User: I'm trying to learn what makes a small protein bind well to a DUF995 domain-containing protein from Rhodobacterales. These are the two chains, each numbered along its own sequence.
Target: MAVAGGWMSWHSHFMRMFAFIFFALVPSLAHAAMTAEEFDAYTKGKTFIYGAGGAPYGIEQYLDNRRVRWSFVEGECQEGEWFEEDGLICFVYDTEPEPQCWSFEAGPDGLIARFENDPTEVELYEAGQSETPLICPGPDVGV
Starting binder, 65 residues: QLTKSQLKLIIKIVKFFKKRGIDEKFIELFLDIIEEENGKLTLVQIFQLAILMIRLDKEEKKKEQ

Predicted structure:
């Protein structure tokens, strides 16, 4: 008398049932990164302030046609545009033509941005937004 | 009447000013304008005011060489 055959059959059935459970429990960890259309819809017409590690970092106004105005907290205004590439949101500024690519996601307190050229280097958090434009100094009109 | 969010932002900005060695007169000017506006500035306007203070500090330091 041997139960080895029943044991093997029962294990085979049990393994199929576990396989279905594991596939059904695969977390829906979709890429949380926003698509270009989601990002455009969220940002267009608004100005956003960003922090890094609890310190002020920069401010960006999002305009029509994916145009942007950016300033570091200690820098001059820059104008540029953004585009989507490989699921990332990439920025090119007139004074800095090399694309800077970010993944954006909607967190509980607003946008979270991670620099994807070096993901260990910079992570930014939305620290506020409004429809108030970013004022960039123009040429001195004097008169 | 500053909101909690405005106050948190202002505190972070002042800490940043001190860390970067921004002249105290510009920190005082920043705070004086915030008080005079009595909570009417948006978070974005507060941030832009901070940028203006940093620019004024930089311009003054240029005059000293």
């Amino acid at each position: 008398m041997a139960v080895a055959g029943g044991w093997m059959s029962w294990h085979s059935h049990f393994m199929r049932m576990f396989a279905f459970i594991f596939f059904a429990l695969v977390p829906s960890l979709a890429h949380a990164a926003m698509t270009a259309e989601e990002f455009d819809a969220y940002t267009k017409g608004k100005t956003f302030i960003y922090g890094a590690g609890g310190a002020p970092y920069g401010i960006e106004q999002y305009l029509d046609n994916r145009r942007v105005r950016w300033s570091f907290v200690e820098g001059e205004c820059q104008e540029g545009e953004w585009f989507e590439e490989d699921g990332l949101i990439c920025f090119v500024y007139d004074t800095e033509p090399e694309p800077q690519c970010w993944s954006f996601e909607a967190g509980p307190d607003g946008l979270i941005a991670r620099f994807e050229n070096d993901p260990t280097e910079v992570e930014l958090y939305e620290a506020g937004q409004s429809e108030t434009p970013l004022i960039c100094p123009g040429p001195d009109v004097g008169v | 009447q500053l909101t909690k969010s405005q106050l948190k932002l202002i505190i972070k900005i002042v800490k940043f000013f001190k860390k970067r060695g921004i002249d105290e007169k510009f920190i005082e000017l920043f705070l004086d304008i915030i008080e005079e506006e009595n909570g009417k500035l948006t978070l974005v306007q507060i941030f832009q005011l901070a940028i203006l203070m940093i620019r004024l500090d930089k311009e003054e330091k240029k005059k000293e060489q």
What does the site look like, and how do we know what each mutation does?

Advisor: Every structure and every effect on binding here is a computer prediction; nothing was measured in a lab. In the starting model, the target offers a mostly apolar patch: I49, P56, G58, I59 and V73. On one side lies the acidic E74, and on the other a polar rim that includes Q129, S130 and T132, leading to P133, L134 and I135. The binder lays two helices across it. From helix 1, L9 meets I49, F16 covers P56, V73 and E74, and R20 forms a salt bridge with E74. From helix 3, V44, F47, Q48, I51 and I54 face the target, while T42, in the loop just before, hydrogen-bonds to T132. Each step changes the best design so far, which I'll call the working design.

User: Start with F to Y at position 47. May I ask whether that variant binds the target less or more avidly than the working design?

Advisor: Far less avidly, by prediction, so F47 stays. In the working design, F47 sits in the middle of helix 3 and touches I49, P56, G58, I59 and V73 of the target. With Y47, the model no longer settles on a reliable placement, so there are no new contacts to read. Tyrosine keeps the ring but adds a polar hydroxyl, which probably suits such apolar surroundings poorly.

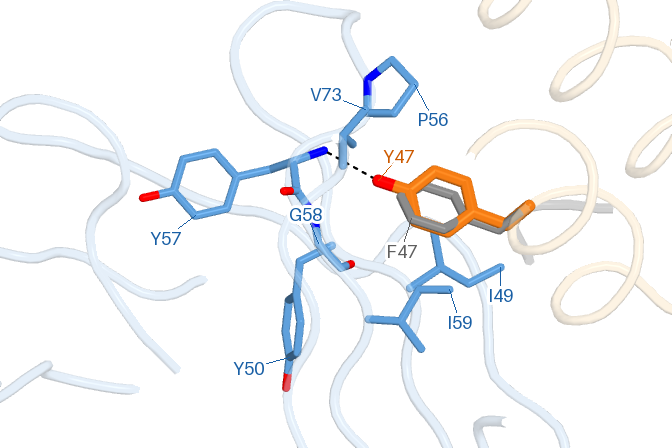
F to Y at position 47, with the old side chain in gray, the new one in orange and target residues in blue, including I49, P56, G58, I59 and V73. In every panel, a dashed line is a polar contact in that particular model; a bond that most other predictions lack is treated as absent in the text.

User: Now two mutations on helix 1 together: L to Q at position 9 and F to Q at position 16. Does the double variant bind the target more tightly than the working design does?

Advisor: No, much less tightly, according to the prediction, and neither mutation is kept. L9 rests against the target's I49, and F16 covers P56, V73 and the edge of E74. The model can't place either glutamine dependably. Swapping two apolar side chains for polar ones likely gives up favorable burial, though the pair doesn't show which loss matters more.

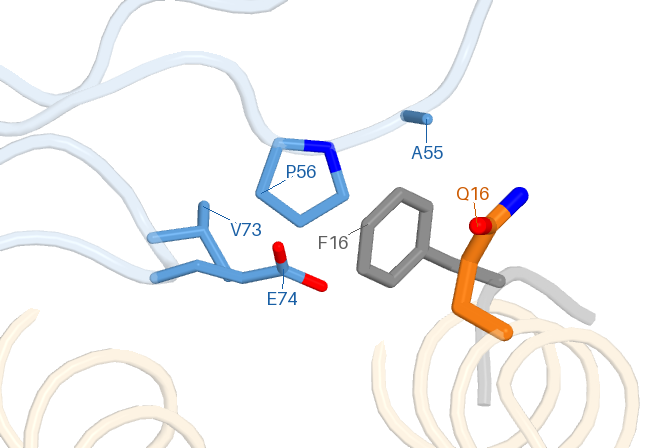
F to Q at position 16, near target residues A55, P56, V73 and E74.

User: What about staying apolar, with L to V at position 9 and F to I at position 47? Is that favorable or unfavorable for binding?

Advisor: Unfavorable, and strongly so in the prediction; the working design keeps L9 and F47. L9 touches I49, while F47 reaches I49, P56, G58, I59 and V73. Both replacements are apolar but smaller, and neither gets a trustworthy position in the model. Lost bulk is a plausible reason, but the two effects can't be separated.

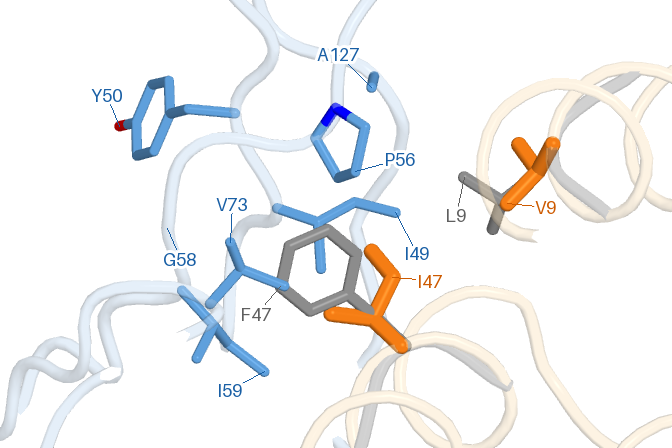
F to I at position 47 and L to V at position 9, laid onto the earlier design's pose, near target residues I49, P56, G58, I59 and V73.

User: Next, I to Y at position 51, also on helix 3. Would that damage the interface between this binder and the target?

Advisor: Yes, binding is predicted to suffer badly, so I51 remains. I51 lies against the target's V73, a small apolar contact. The model finds no dependable home for Y51. Tyrosine is both larger and more polar than isoleucine, and either property could be the problem.

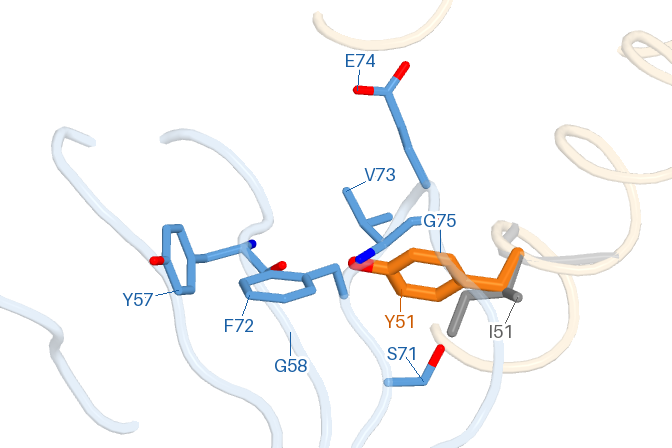
I to Y at position 51, laid onto the earlier design's pose, near target residues G58, F72, V73 and E74.

User: Then L to E at position 52. Your verdict: tighter, looser or same binding?

Advisor: Tighter, by prediction, and E52 joins the working design. The contacts don't really explain it, because neither L52 nor E52 holds a steady contact with the target. Around it, V44 gains I59 but loses Q129, and Q48 loses its contact with I59 and its hydrogen bond to the backbone of P133. That is hardly an obvious improvement. Perhaps a charged residue simply suits a position away from the target better than a greasy one, but that is a guess.

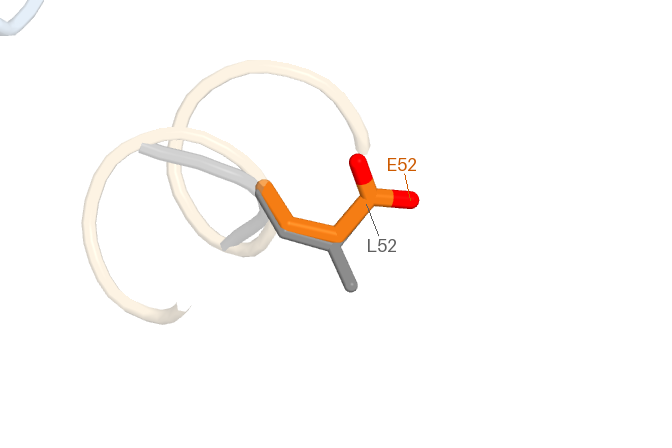
L to E at position 52, where no target residue is close enough to be drawn.

User: With E52 in place, take F to Y at position 16 together with T to D at position 42. Would you keep that variant or drop it?

Advisor: Keep it; predicted binding improves, and both mutations enter the working design. Y16 still covers P56, V73 and E74, as F16 did, and adds a hydrogen bond to E74. In the loop, T42 hydrogen-bonded to T132 alone; D42 does so to both S130 and T132. Nearby, V44 regains Q129 but gives up I59, while Q48 regains I59 and its bond to the P133 backbone but no longer rests against I135. The extra polar contacts may help, but the step can't say which mutation deserves the credit.

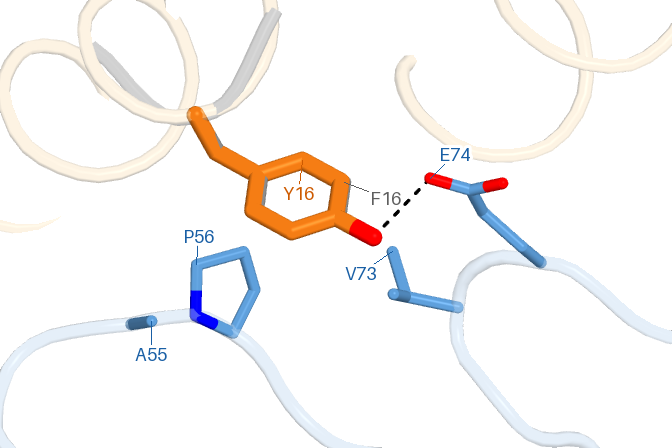
F to Y at position 16, near target residues A55, P56, V73 and E74.

User: Moving to the start of helix 3: L to N at position 43 with V to L at position 44. Does this variant bind less or more avidly than the working design?

Advisor: Far less avidly in the prediction, so L43 and V44 stay. L43 touches G128 of the target, and V44 nestles among T47, Q129, S130 and T132. Neither new side chain is placed with any confidence. N43 brings polarity and L44 brings extra bulk, so either might disturb the fit; tested together, they can't be told apart.

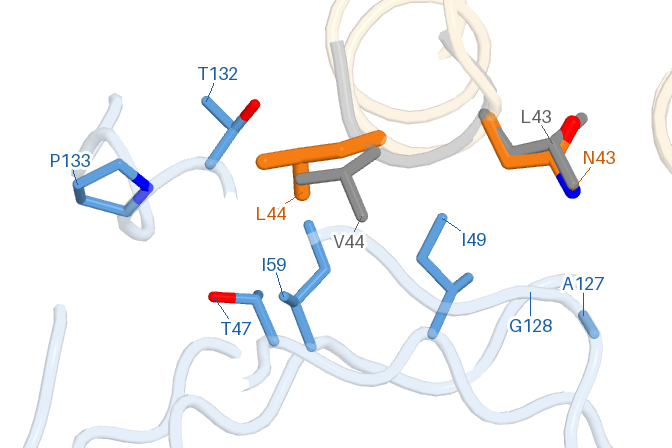
V to L at position 44 and L to N at position 43, near target residues T47, G128 and T132.

User: Back on helix 1, K to R at position 12. Does that variant bind the target more tightly than the working design?

Advisor: No, it is predicted to bind about as tightly, and the working design keeps K12. K12 makes only loose, passing contact with G54, P56 and Y125. R12 sits more firmly against G54 and Y125 and hydrogen-bonds to Y125. The positive charge is the same either way, and the added contacts don't turn into a predicted gain. Perhaps this edge of the site contributes little.

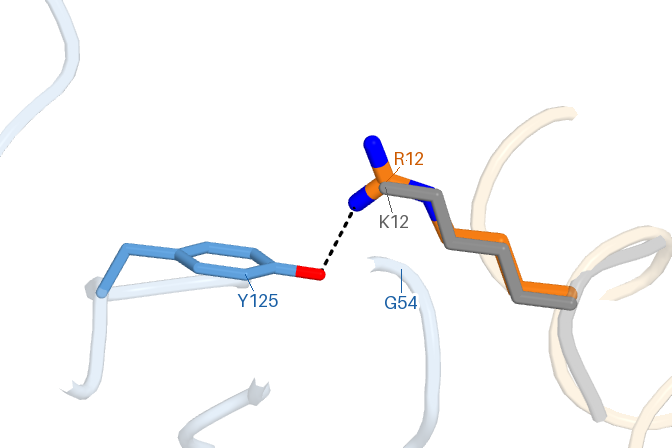
K to R at position 12, near target residues G54 and Y125.

User: Position 43 again, now L to V by itself. Favorable or unfavorable for binding?

Advisor: Neither; the prediction looks neutral, and L43 is retained. L43 touches G128, while V43 touches both G128 and I49. Meanwhile V44 loses its contact with Q129, which may offset the gain. A somewhat smaller apolar side chain seems acceptable here.

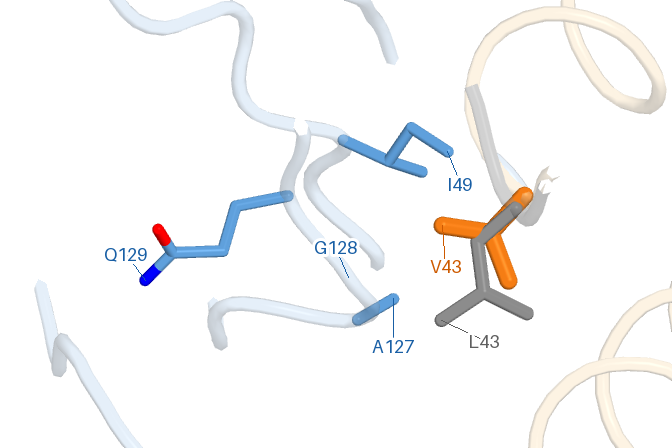
L to V at position 43, near target residues I49, A127, G128 and Q129.

User: And L to Y at position 9, does it damage the interface?

Advisor: No, binding is predicted to hold at about the same level, though without a gain, so L9 stays. L9 rests on I49; Y9 keeps that contact and adds A127. The larger aromatic ring evidently fits in the model, but the extra reach doesn't buy a better prediction.

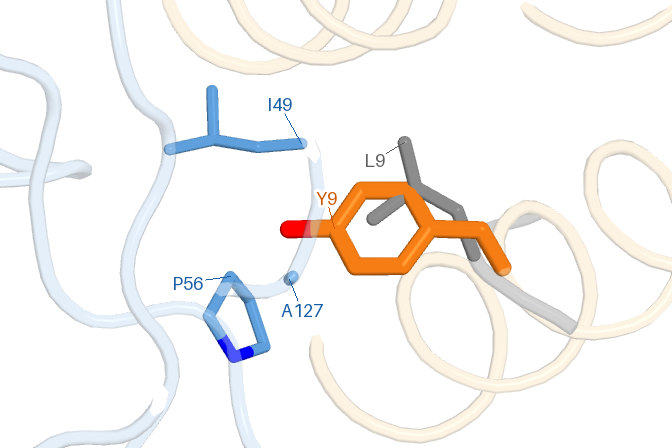
L to Y at position 9, near target residues I49, P56 and A127.

User: Now I to F at position 51: bulkier, but still apolar. Tighter, looser or same?

Advisor: Much looser, by prediction, and I51 stays. This one is instructive because F51 gains contacts: I51 touches only V73, whereas F51 reaches G58, I59, F72 and V73. Q48 also picks up I135. But Y16 loses both its contact with E74 and its hydrogen bond there, and F47 lets go of V73. The likely reading is that the larger ring crowds its neighbors, so counting new contacts alone would mislead.

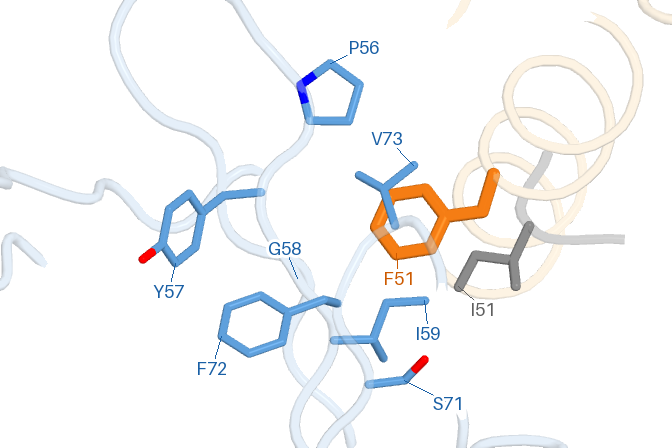
I to F at position 51, near target residues G58, I59, F72 and V73.

User: How about Y back to F at position 16, combined with N to D at position 38? Keep it or drop it?

Advisor: Either way; predicted binding hardly shifts, so the working design carries on with Y16 and N38. F16 holds on to P56, V73 and E74 but loses the hydrogen bond to E74. Position 38, in the loop, has no steady target contact before or after. That hydrogen bond may be worth little, although an effect from D38 could be hiding its loss.

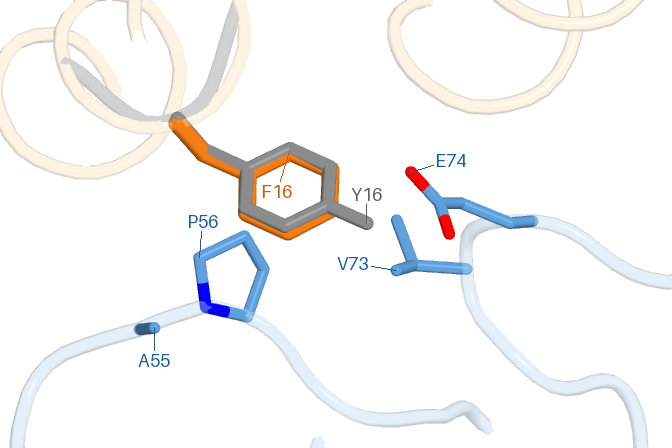
Y to F at position 16, near target residues A55, P56, V73 and E74.

User: Try Y to N at position 16 along with Q to W at position 48. Less or more avid than the working design?

Advisor: Far less avid, as predicted, so Y16 and Q48 both remain. Y16 covers P56 and V73 and hydrogen-bonds to E74. Q48 touches I59 and L134, and its side chain hydrogen-bonds to the backbone of P133 and I135. Neither replacement is reliably positioned. N16 lacks the aromatic ring, and W48 is bulky and can't offer glutamine's amide, so both are suspects.

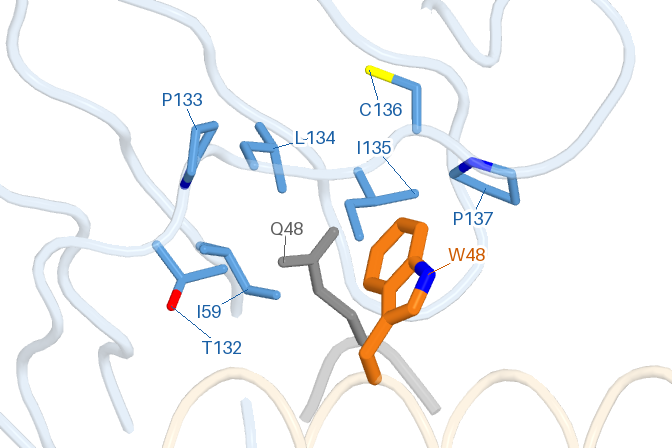
Q to W at position 48, near target residues I59, P133, L134 and I135.

User: Next, D to Y at position 42 and F to H at position 47. Does this pair bind the target more tightly?

Advisor: No, much less tightly in the prediction, and D42 and F47 are kept. D42 hydrogen-bonds to S130 and T132, while F47 fills the apolar patch from I49 to V73. The model gives no dependable position for Y42 or H47. Histidine is a ring too, but a more polar one, which probably fits that patch badly; Y42 also gives up the acidic group. Their shares remain unknown.

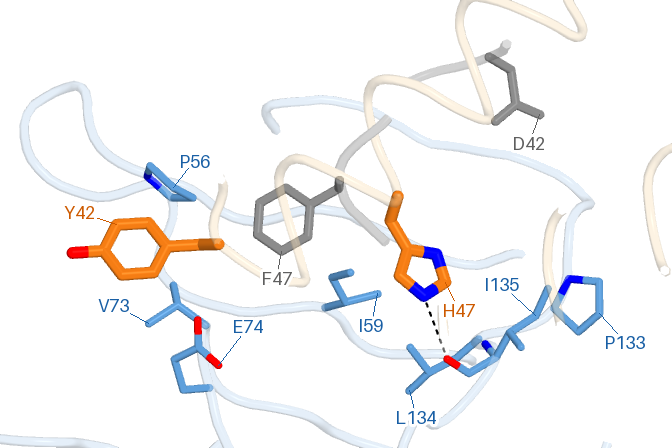
F to H at position 47 and D to Y at position 42, near target residues P56, I59, V73 and P133.

User: What about leucine at both aromatic positions, Y to L at 16 and F to L at 47? Favorable or unfavorable?

Advisor: Unfavorable, by prediction, though less drastically than many of the other losses; Y16 and F47 stay. L16 keeps only V73, losing P56 and E74. L47 keeps I49, P56, I59 and V73 but loses G58. There are small gains, with K12 touching P56, D42 touching S130 and V44 touching I49, but L9 loses I49 and Q48 loses I59. Leucine is apolar but lacks the flat ring, which may explain the thinner coverage.

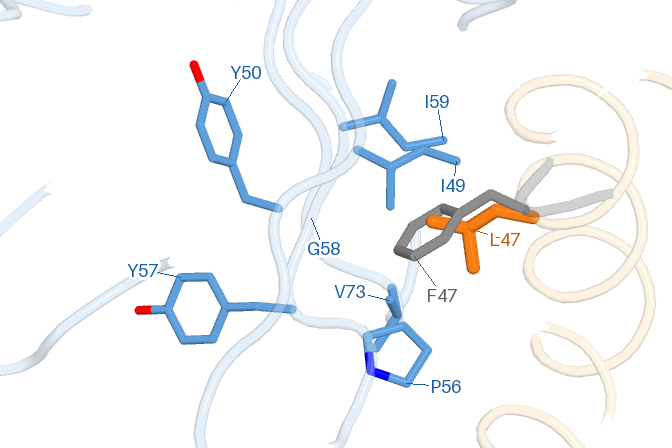
F to L at position 47, near target residues I49, P56, G58, I59 and V73.

User: Then D to R at position 42 with I to V at position 51. Does that damage the interface?

Advisor: Yes, predicted binding suffers severely, so D42 and I51 stay put. D42 hydrogen-bonds to S130 and T132, and I51 rests on V73. Neither new residue has a believable placement. R42 reverses the charge, which seems the greater change, while V51 is only slightly smaller than isoleucine; still, the pair doesn't isolate a cause.

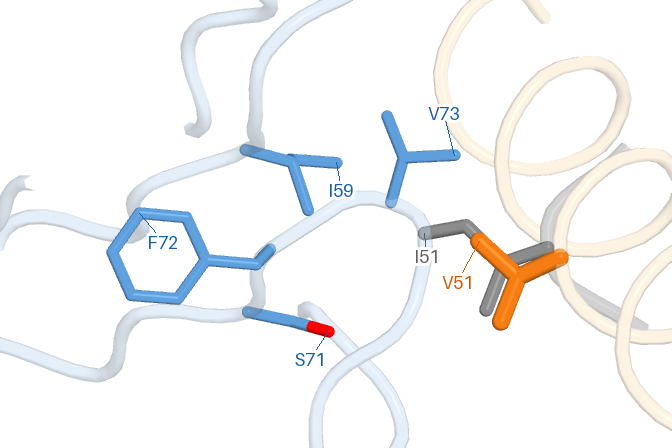
I to V at position 51, near target residues I59, S71, F72 and V73.

User: And V to S at position 44 with F to A at position 47: tighter, looser or same?

Advisor: Much looser, according to the prediction, and neither is carried forward. V44 touches T47, Q129, S130 and T132; F47 covers I49, P56, G58, I59 and V73. The model can't place S44 or A47 convincingly. Both replacements are smaller, and serine is polar as well, so lost apolar contact is the likely problem, without a way to divide the blame.

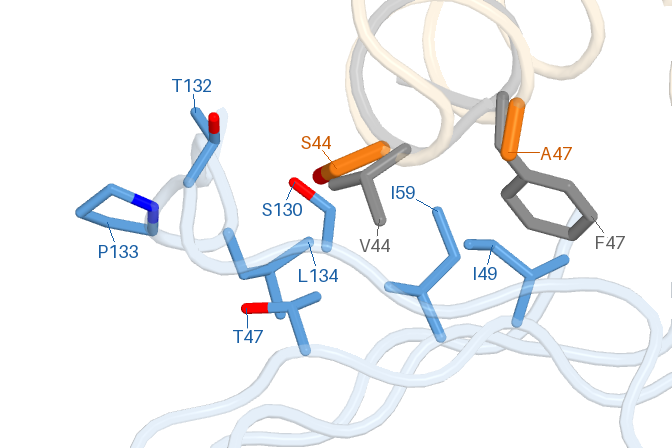
V to S at position 44 and F to A at position 47, near target residues T47, I49, I59 and T132.

User: So which design is the best overall, and how does it compare with the start?

Advisor: It is the starting binder plus L to E at position 52, F to Y at 16 and T to D at 42. It is predicted to bind far better than the start, with a confidently modelled interface.
Best design: QLTKSQLKLIIKIVKYFKKRGIDEKFIELFLDIIEEENGKLDLVQIFQLAIEMIRLDKEEKKKEQ

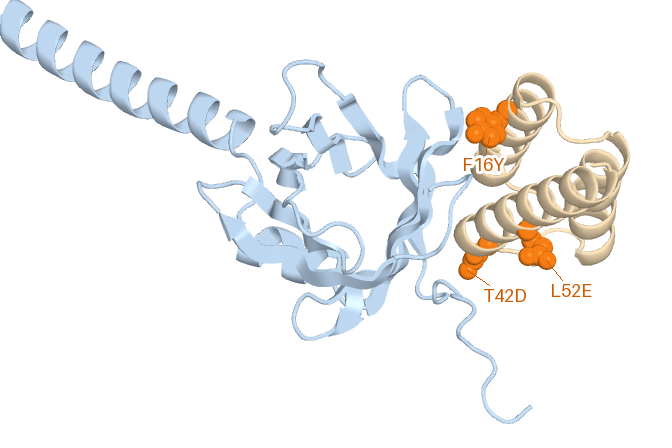
The whole complex, with the target in pale blue, the binder in pale orange and the side chains that differ from the start as orange spheres.

User: What, then, does this target want from a binder?

Advisor: The predictions favor a large, apolar aromatic at the center: F47 against I49, P56, G58, I59 and V73. Tyrosine alone was much worse there, and I, H, L and A all appeared in losing pairs. Position 16 favors an aromatic over P56 and V73; Y and F look similar, while Q, N and L occurred only in losing pairs. At 51, keep isoleucine against V73: Y and F each failed alone, and V failed alongside another mutation.

Toward the polar rim, an acid at 42 looks promising beside S130 and T132, though its benefit was never isolated. V44 and Q48 are best left alone, with the caution that their replacements were tested only in pairs. Positions 9, 12 and 43 are more forgiving: Y, R and V, respectively, changed little. R20 pairs its positive charge with E74, but it was never varied. Finally, E52 shows that a residue without steady target contact can still matter to the prediction. Above all, avoid putting polar groups into the apolar center or crowding V73 with a bigger ring, even one that makes more contacts.